Q: The target is the nucleotidyl transferase AbiEii toxin of a type IV toxin-antitoxin system from Anaerocolumna, possibly just one domain of it.

Target sequence: MAGIFGKMFDMRSKDEKQRDFEAYSKRIFPYGDSHKEKVSEILTALYPKTNIKYLRMYYILLKDEMTGEDAVDFEAAAKKLIKKSMIKVTPELNADLHALLLADFEIDENLNFPSIEEIHEMSKNLVNKE

Starting nanobody, numbered sequentially along the chain: QVQLQESGGGLVQAGGSLRLSCAASGTIIIYNSMGWYRQAPGKQREWVAGITVFARTSYADFVKGRFTISRDNAKNTVFLQMNSLKPEDTAVYYCNRISRRSGEPLEPWGKGTQVTVSS

Predicted complex (target, then binder):
Amino acid sequence: MAGIFGKMFDMRSKDEKQRDFEAYSKRIFPYGDSHKEKVSEILTALYPKTNIKYLRMYYILLKDEMTGEDAVDFEAAAKKLIKKSMIKVTPELNADLHALLLADFEIDENLNFPSIEEIHEMSKNLVNKE
Amino acid sequence: QVQLQESGGGLVQAGGSLRLSCAASGTIIIYNSMGWYRQAPGKQREWVAGITVFARTSYADFVKGRFTISRDNAKNTVFLQMNSLKPEDTAVYYCNRISRRSGEPLEPWGKGTQVTVSS
Repeated sequence: MAGIFGKMFDMRSKDEKQRDFEAYSKRIFPYGDSHKEKVSEILTALYPKTNIKYLRMYYILLKDEMTGEDAVDFEAAAKKLIKKSMIKVTPELNADLHALLLADFEIDENLNFPSIEEIHEMSKNLVNKE
Repeated sequence: QVQLQESGGGLVQAGGSLRLSCAASGTIIIYNSMGWYRQAPGKQREWVAGITVFARTSYADFVKGRFTISRDNAKNTVFLQMNSLKPEDTAVYYCNRISRRSGEPLEPWGKGTQVTVSS
């Protein structure tokens, strides 16, 4: 919602901007603030020395590309977004985020995410398949 | 080309067990939730069980603890262990990948494997 769209047509009222943000947030984190917070906790645990604001934004943008009508796979999403990320993106970071996204797409309102160890194990498998 | 090959069906007495296998080729299933479906004569195909990328399982109500879905990503294979079989379980069984976008099974389908449970 923010980038190109916000720049071109940001004649929206404060109320319209708030509603659009809320719709976008619900699409990305359908289980609300607890969902976003759980993902943020996992990202911080995976990469505690990386700026969480930028890491979370990269994650959100990846998820956005992989959802919706024109969804793409992870590799296409990452290729599109790597130059915009504001963080150092390594193959290992991308593999960990890919594994986390696969988990995120399958959880329900109970937010039973896999452990950090399970994420890393999946991440290794994703790298080795390439 | 994606191909799914179901196997392990057959004729079994009520109360018996079968283990179905689904070998995939032309795709790598580690990225997908997978499902088992069944179709009895004159009925629509119905979902039986699902397994997610991180191996979380779900089952249709009629399964009632009798079936177990599992996956072996290294072998690119999904299984359905079927216990306490009943005549009403008689159907052709299919496996498939589940679309993350729509939640619907993807093309193509395999030929399926016939399960026949005699009373």

A: All structures and outcomes here are computed predictions, not laboratory measurements.

Q: The first mutant is F54M/R100K. The binder's F54, in CDR2, nestles among target A99, L102, A103, E106, P114 and M122, while R100, in CDR3, rests on target F105. Is this a weaker binder?

A: Yes, it is predicted to be much weaker, with no reliable pose. Flexible methionine may fill the ring's pocket poorly, but either replacement could be responsible.

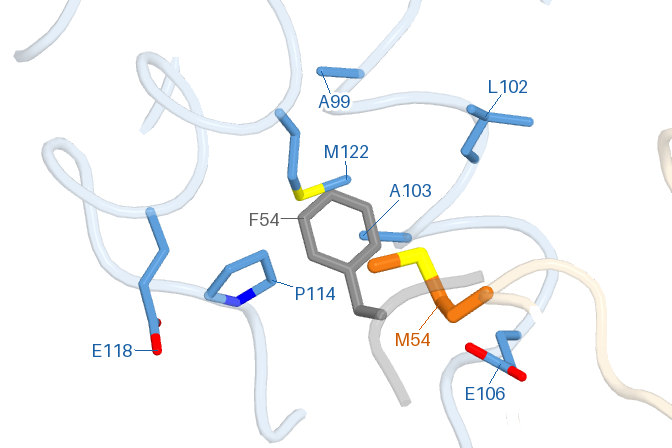
F54M beside target L102, A103, P114 and M122, with the old side chain gray, the new one orange and the target's residues blue. The close-ups each come from a single predicted structure, whose polar contacts are dashed; a bond that most other predictions lack is treated as absent in the text.

Q: Good or bad for binding: I30R/S99D? I30, in CDR1, lies against target M122 and N125; S99, in CDR3, has no stable contact.

A: Bad, by the prediction, and the binder's placement becomes uncertain. Arginine puts a charge against a methionine, and aspartate adds acid near an acidic target loop; either might hurt.

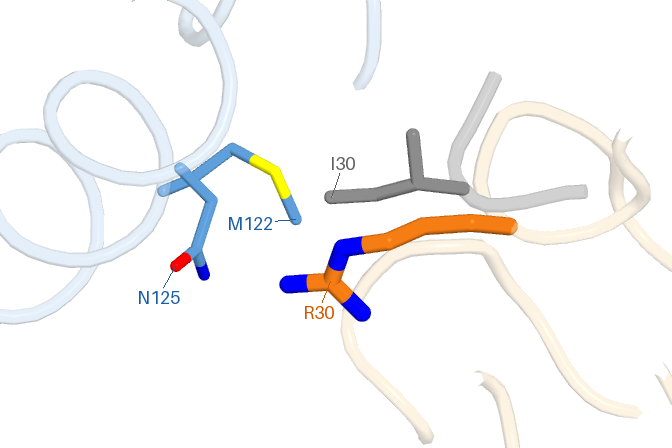
I30R with target M122 and N125.

Q: With S99G alone, removing that non-contacting side chain, does the binder hold on as well as before?

A: Yes, and even better in the model, so this becomes the template. G99 only grazes target E69, but the binder's V53 now packs against target E106, and its R101 hydrogen-bonds to the backbone of target K63. Glycine may let CDR3 settle into a better shape.

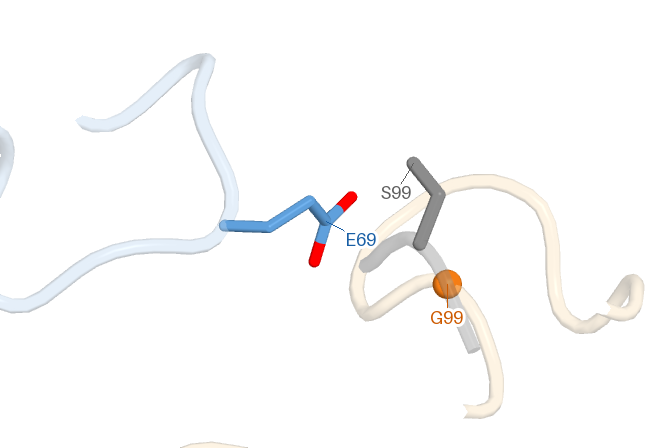
S99G with target E69.

Q: Should Y31H/F54D keep, gain or lose binding? In the template, CDR1's Y31 touches target A71 and L126, and F54 fills its pocket by target L102 and M122.

A: It is likely to lose a great deal, and no dependable pose emerges. Burying aspartate in a largely nonpolar pocket is probably costly, though the smaller, more polar histidine may contribute.

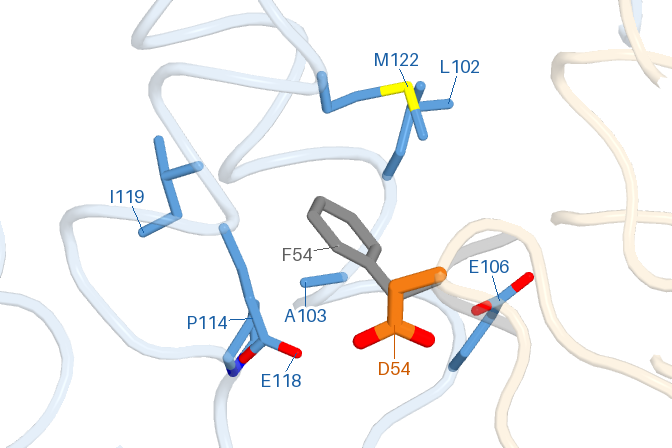
F54D laid onto the earlier design's pose, among target L102, A103, P114 and M122.

Q: Does F54A/G99Q weaken binding? It replaces the same pocket-filling ring and the glycine that brushes target E69.

A: Yes, severely, according to the prediction, which cannot place the binder with confidence. Alanine would leave the pocket mostly empty, and glutamine would remove glycine's backbone freedom. Their effects cannot be separated.

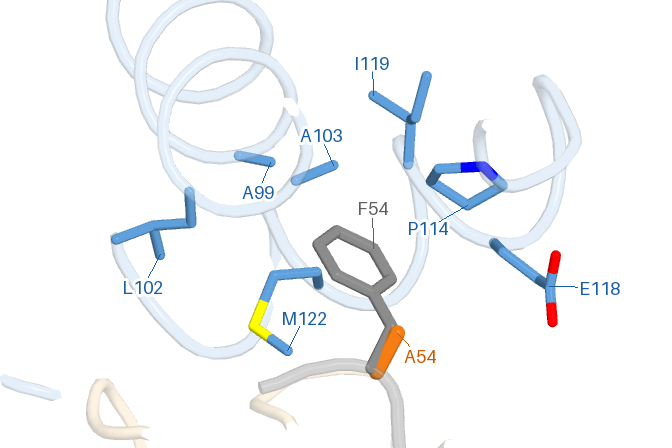
F54A laid onto the earlier design's pose, among target A99, L102, P114 and M122.

Q: N32, in CDR1, hydrogen-bonds to target E69. Is N32R good or bad?

A: Very bad in the model, leaving no trustworthy pose. Although arginine complements glutamate in charge, it may be too long for the space asparagine occupies.

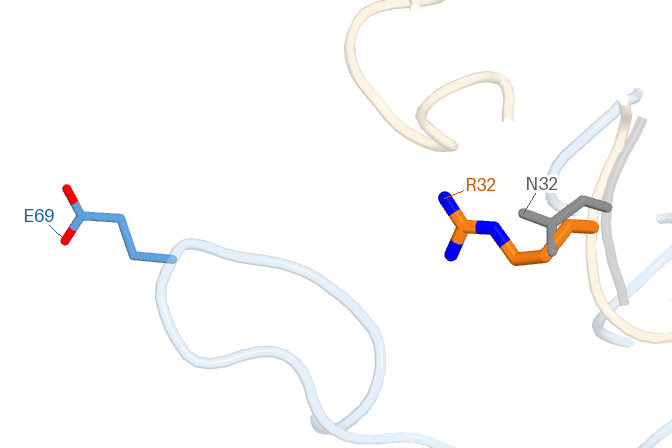
N32R with target E69.

Q: Does T52K/E104K hold on as well as the template? T52, in CDR2, just reaches target E106, and E104, in CDR3, has no lasting contact.

A: Yes, it is predicted to hold on better, and both replacements carry forward. K52 lies along target E106 and hydrogen-bonds to its backbone, while K104 stays clear of the target. The binder's F54 gains a backbone hydrogen bond to E106, R100 pairs its backbone with that of target E69, and R101 packs against target T67. Added positive charge plausibly suits this acidic surface, but neither lysine is tested alone.

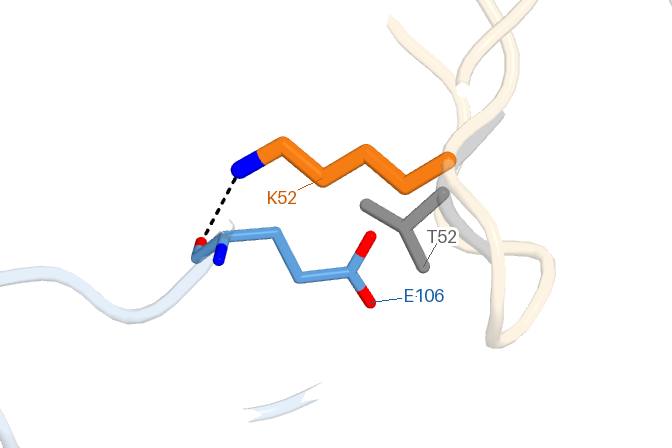
T52K with target E106.

Q: CDR3's S102 hydrogen-bonds to target E69 through both backbone and side chain. Is S102R expected to keep, gain or lose binding?

A: To lose it, by a wide margin. R102 finds no steady partner, the binder's R97 loses its salt bridge to target D70, and Y31 and R100 each lose a contact too. The small serine seems to secure CDR3 against this target loop in a way arginine cannot.

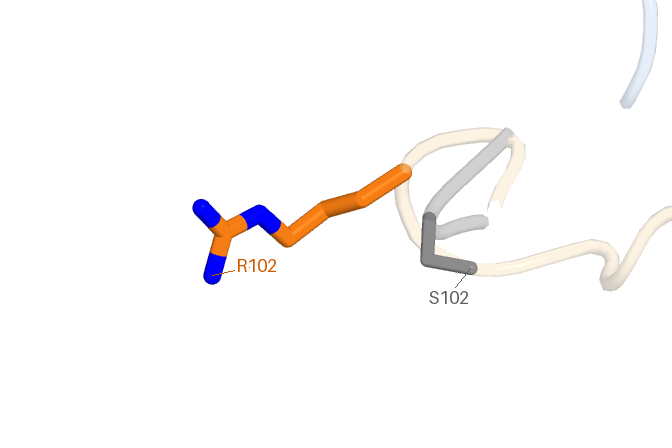
S102R, with the old binder laid onto the new pose and no target residue close enough to draw.

Q: Is I28G/N32I/K52R a weaker binder? CDR1's I28 leans on target K129, N32 now lightly touches target E69 and A71, and K52 holds target E106.

A: Yes, weaker as modelled. R52 reproduces lysine's contacts, but G28 and I32 make no stable ones. The binder's I30 leaves target L126, and F54 loses its hydrogen bond to E106. That suggests a loosened CDR1, without clearing R52.

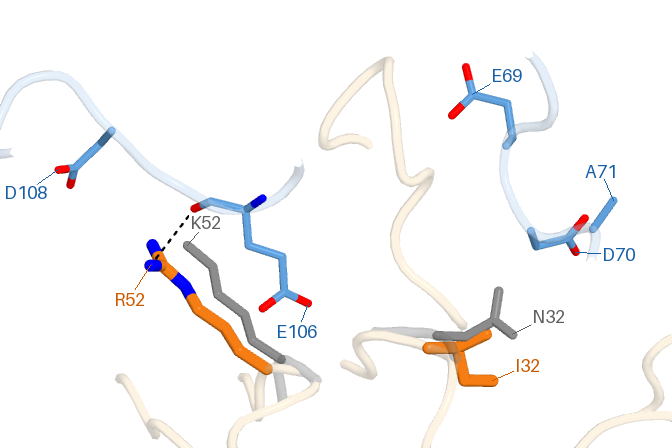
K52R and N32I with target E69, A71 and E106.

Q: V53, in CDR2, packs against target L102, and its backbone hydrogen-bonds to target E106. Good or bad: V53I?

A: Bad, in the prediction. Isoleucine keeps both interactions and also packs against E106, so the contacts don't explain the loss. The site may simply be too snug for an extra carbon.

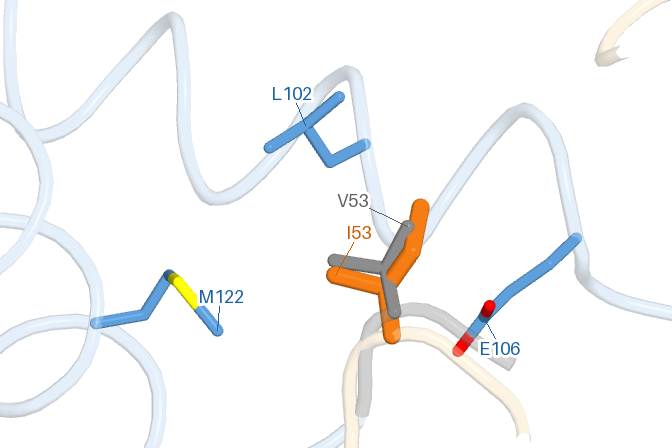
V53I with target L102, E106 and M122.

Q: Does I28V/I30Q/G99N hold on as well? I28 touches target K129, I30 covers target M122, N125 and L126, and G99 skims target E69.

A: No, its predicted hold is far weaker. V28 and N99 have no steady contacts, and Q30 only brushes M122 and N125. The binder's Y31 slips off target A71 and H98, and F54 loses its hydrogen bond to target E106. Thinner nonpolar packing and the loss of glycine are both plausible causes.

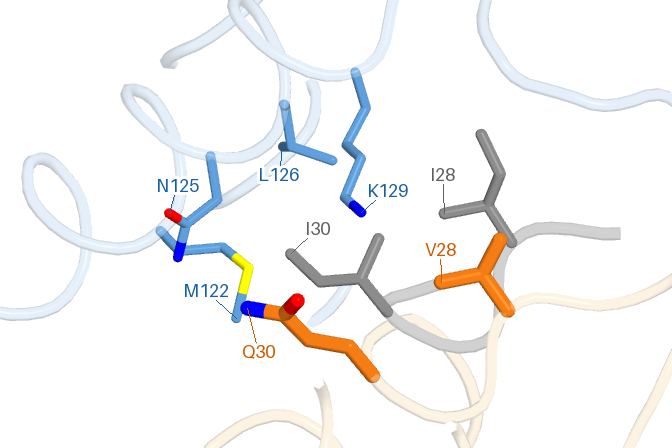
I30Q and I28V with target M122, N125, L126 and K129.

Q: In CDR1, N32 sits lightly against target E69 and A71, and S33 against target E106. Should N32D/S33D keep, gain or lose binding?

A: It is likely to lose heavily, with no convincing pose. Each aspartate would face a target glutamate, so repulsion is a reasonable inference.

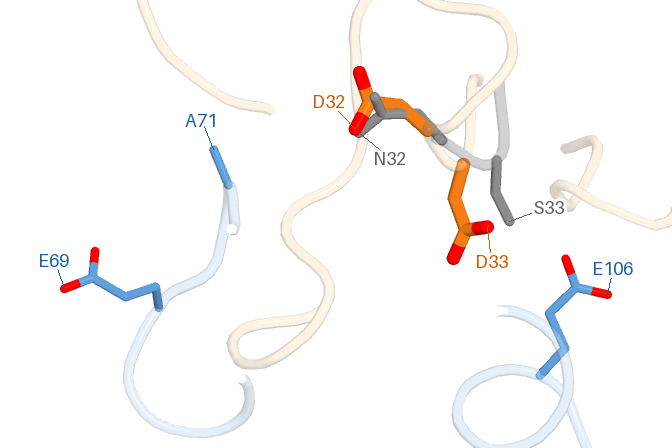
N32D and S33D with target E69, A71 and E106.

Q: Does V53H/R56H weaken binding? V53 contacts target L102 and E106, and R56, also in CDR2, grazes target N112.

A: Yes, greatly, in the model. H53 keeps valine's contacts and even adds a side-chain hydrogen bond to E106, while H56 has no stable contact. Crowding at binder position 53 would fit the isoleucine result too, but the lost charge at 56 may also matter.

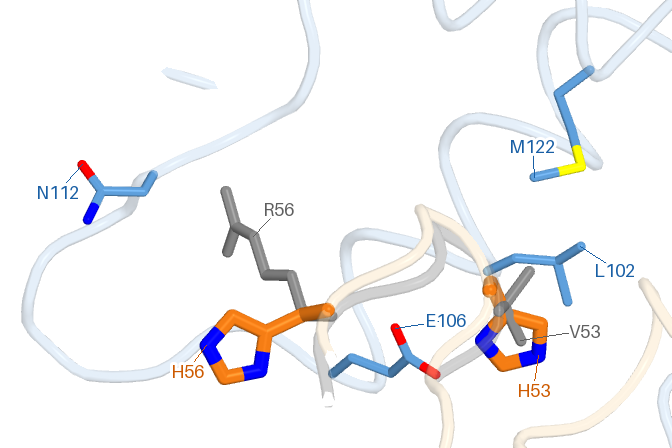
V53H and R56H with target L102, E106 and N112.

Q: Good or bad: N32D/R101S? N32 borders target E69 and A71. CDR3's R101 hydrogen-bonds to the backbones of target M66 and T67, packs against T67, and bonds through its own backbone to E69.

A: Predicted to be very bad. D32 has no steady contact, and S101 bonds only to the backbone of target G68. The binder's Y31 trades target A71 for L102, the bridge from R97 to target D70 breaks, and R100 loses its bond to G68. Serine probably cannot match arginine's reach, and both replacements make the binder more negative beside an acidic loop.

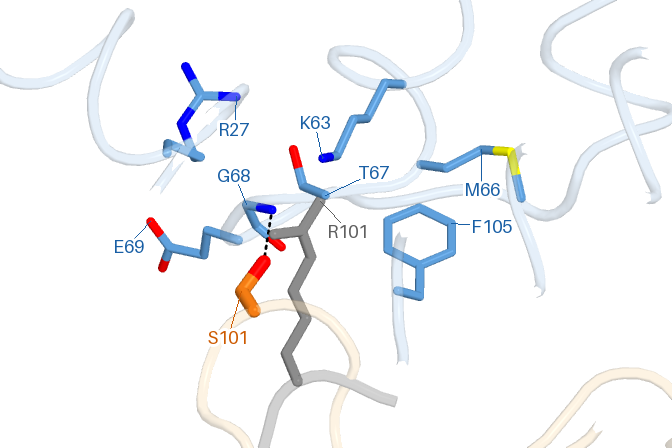
R101S with target K63, M66, T67, G68 and E69.

Q: Does Y31R/N32Y/L106R hold on as well? Y31 packs against target A71, V72, H98 and L126, N32 is beside target E69 and A71, and the binder's L106, in CDR3, rests on E69.

A: No, less well, as computed. R31 forms salt bridges with target E75 and E130 and still touches H98, but Y32 merely grazes target D73, and R106 hardly reaches E69. The binder's I30, R97 and R100 each lose a contact. The new bridges apparently cannot repay the combined losses.

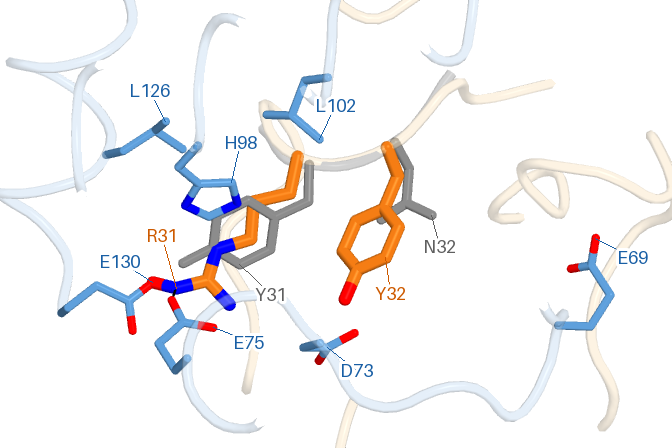
Y31R and N32Y with target E69, D73, E75, H98 and E130.

Q: Should I28R/R56K/G103N keep, gain or lose binding? I28 lies on target K129, R56 just touches target N112, and G103, in CDR3, has no stable contact.

A: It is likely to gain, and all three replacements are kept. R28 hydrogen-bonds to the backbones of target N125, L126 and N128, while K56 and N103 have no steady partners. Arginine may cap the exposed carbonyls at the end of that target helix, though no mutant isolates its effect.

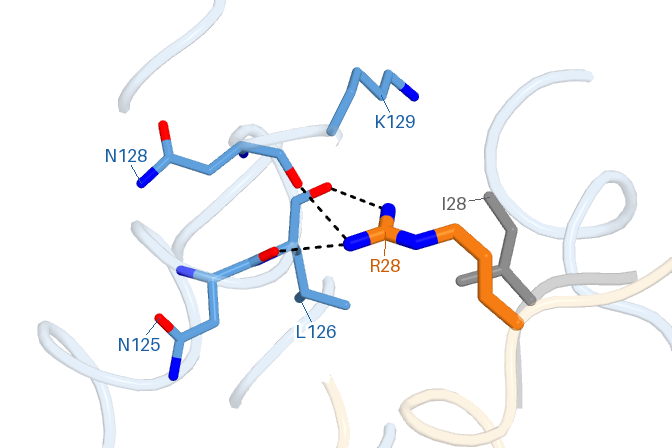
I28R with target N125, L126, N128 and K129.

Q: Which design is best overall?

A: That one, which carries I28R/T52K/R56K/S99G/G103N/E104K. It is predicted to bind far better than the start, with a confidently modelled interface.

Final sequence: QVQLQESGGGLVQAGGSLRLSCAASGTRIIYNSMGWYRQAPGKQREWVAGIKVFAKTSYADFVKGRFTISRDNAKNTVFLQMNSLKPEDTAVYYCNRIGRRSNKPLEPWGKGTQVTVSS

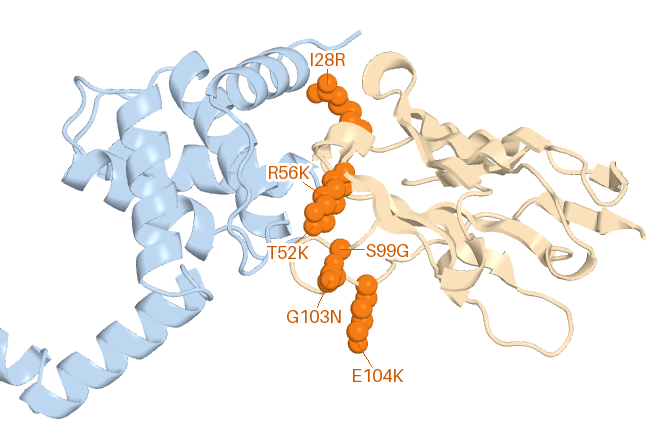
The whole final complex, with the target pale blue, the binder pale orange and side chains that differ from the start as orange spheres.

Q: What does this target want from a binder?

A: The predictions favor nonpolar packing on its helices, surrounded by well-placed hydrogen bonds and positive charges. The binder's F54 fills the pocket of target L102, A103, P114 and M122, with compact V53 alongside. I30 and aromatic Y31 cover the patch around target L126. Every mutant altering these positions fares worse, though only V53 is changed alone.

At the edges, the best design uses R28 for the target backbone around N125, and K52 and S33 for target E106. The binder's R97, R100 and R101 grip the target from K63 to D73, with salt bridges to D70 and D73 and hydrogen bonds to the backbone. Glycine at binder position 99, serine at 102 and asparagine at 32 appear to support that grip.

The predictions argue against aspartates facing the target's glutamates, shrinking or charging the binder's nonpolar anchors, and enlarging position 53. Positive charge seems to help only where it fits: arginine at binder position 32 or 102 sharply lowers predicted binding, despite the acidic target residue nearby.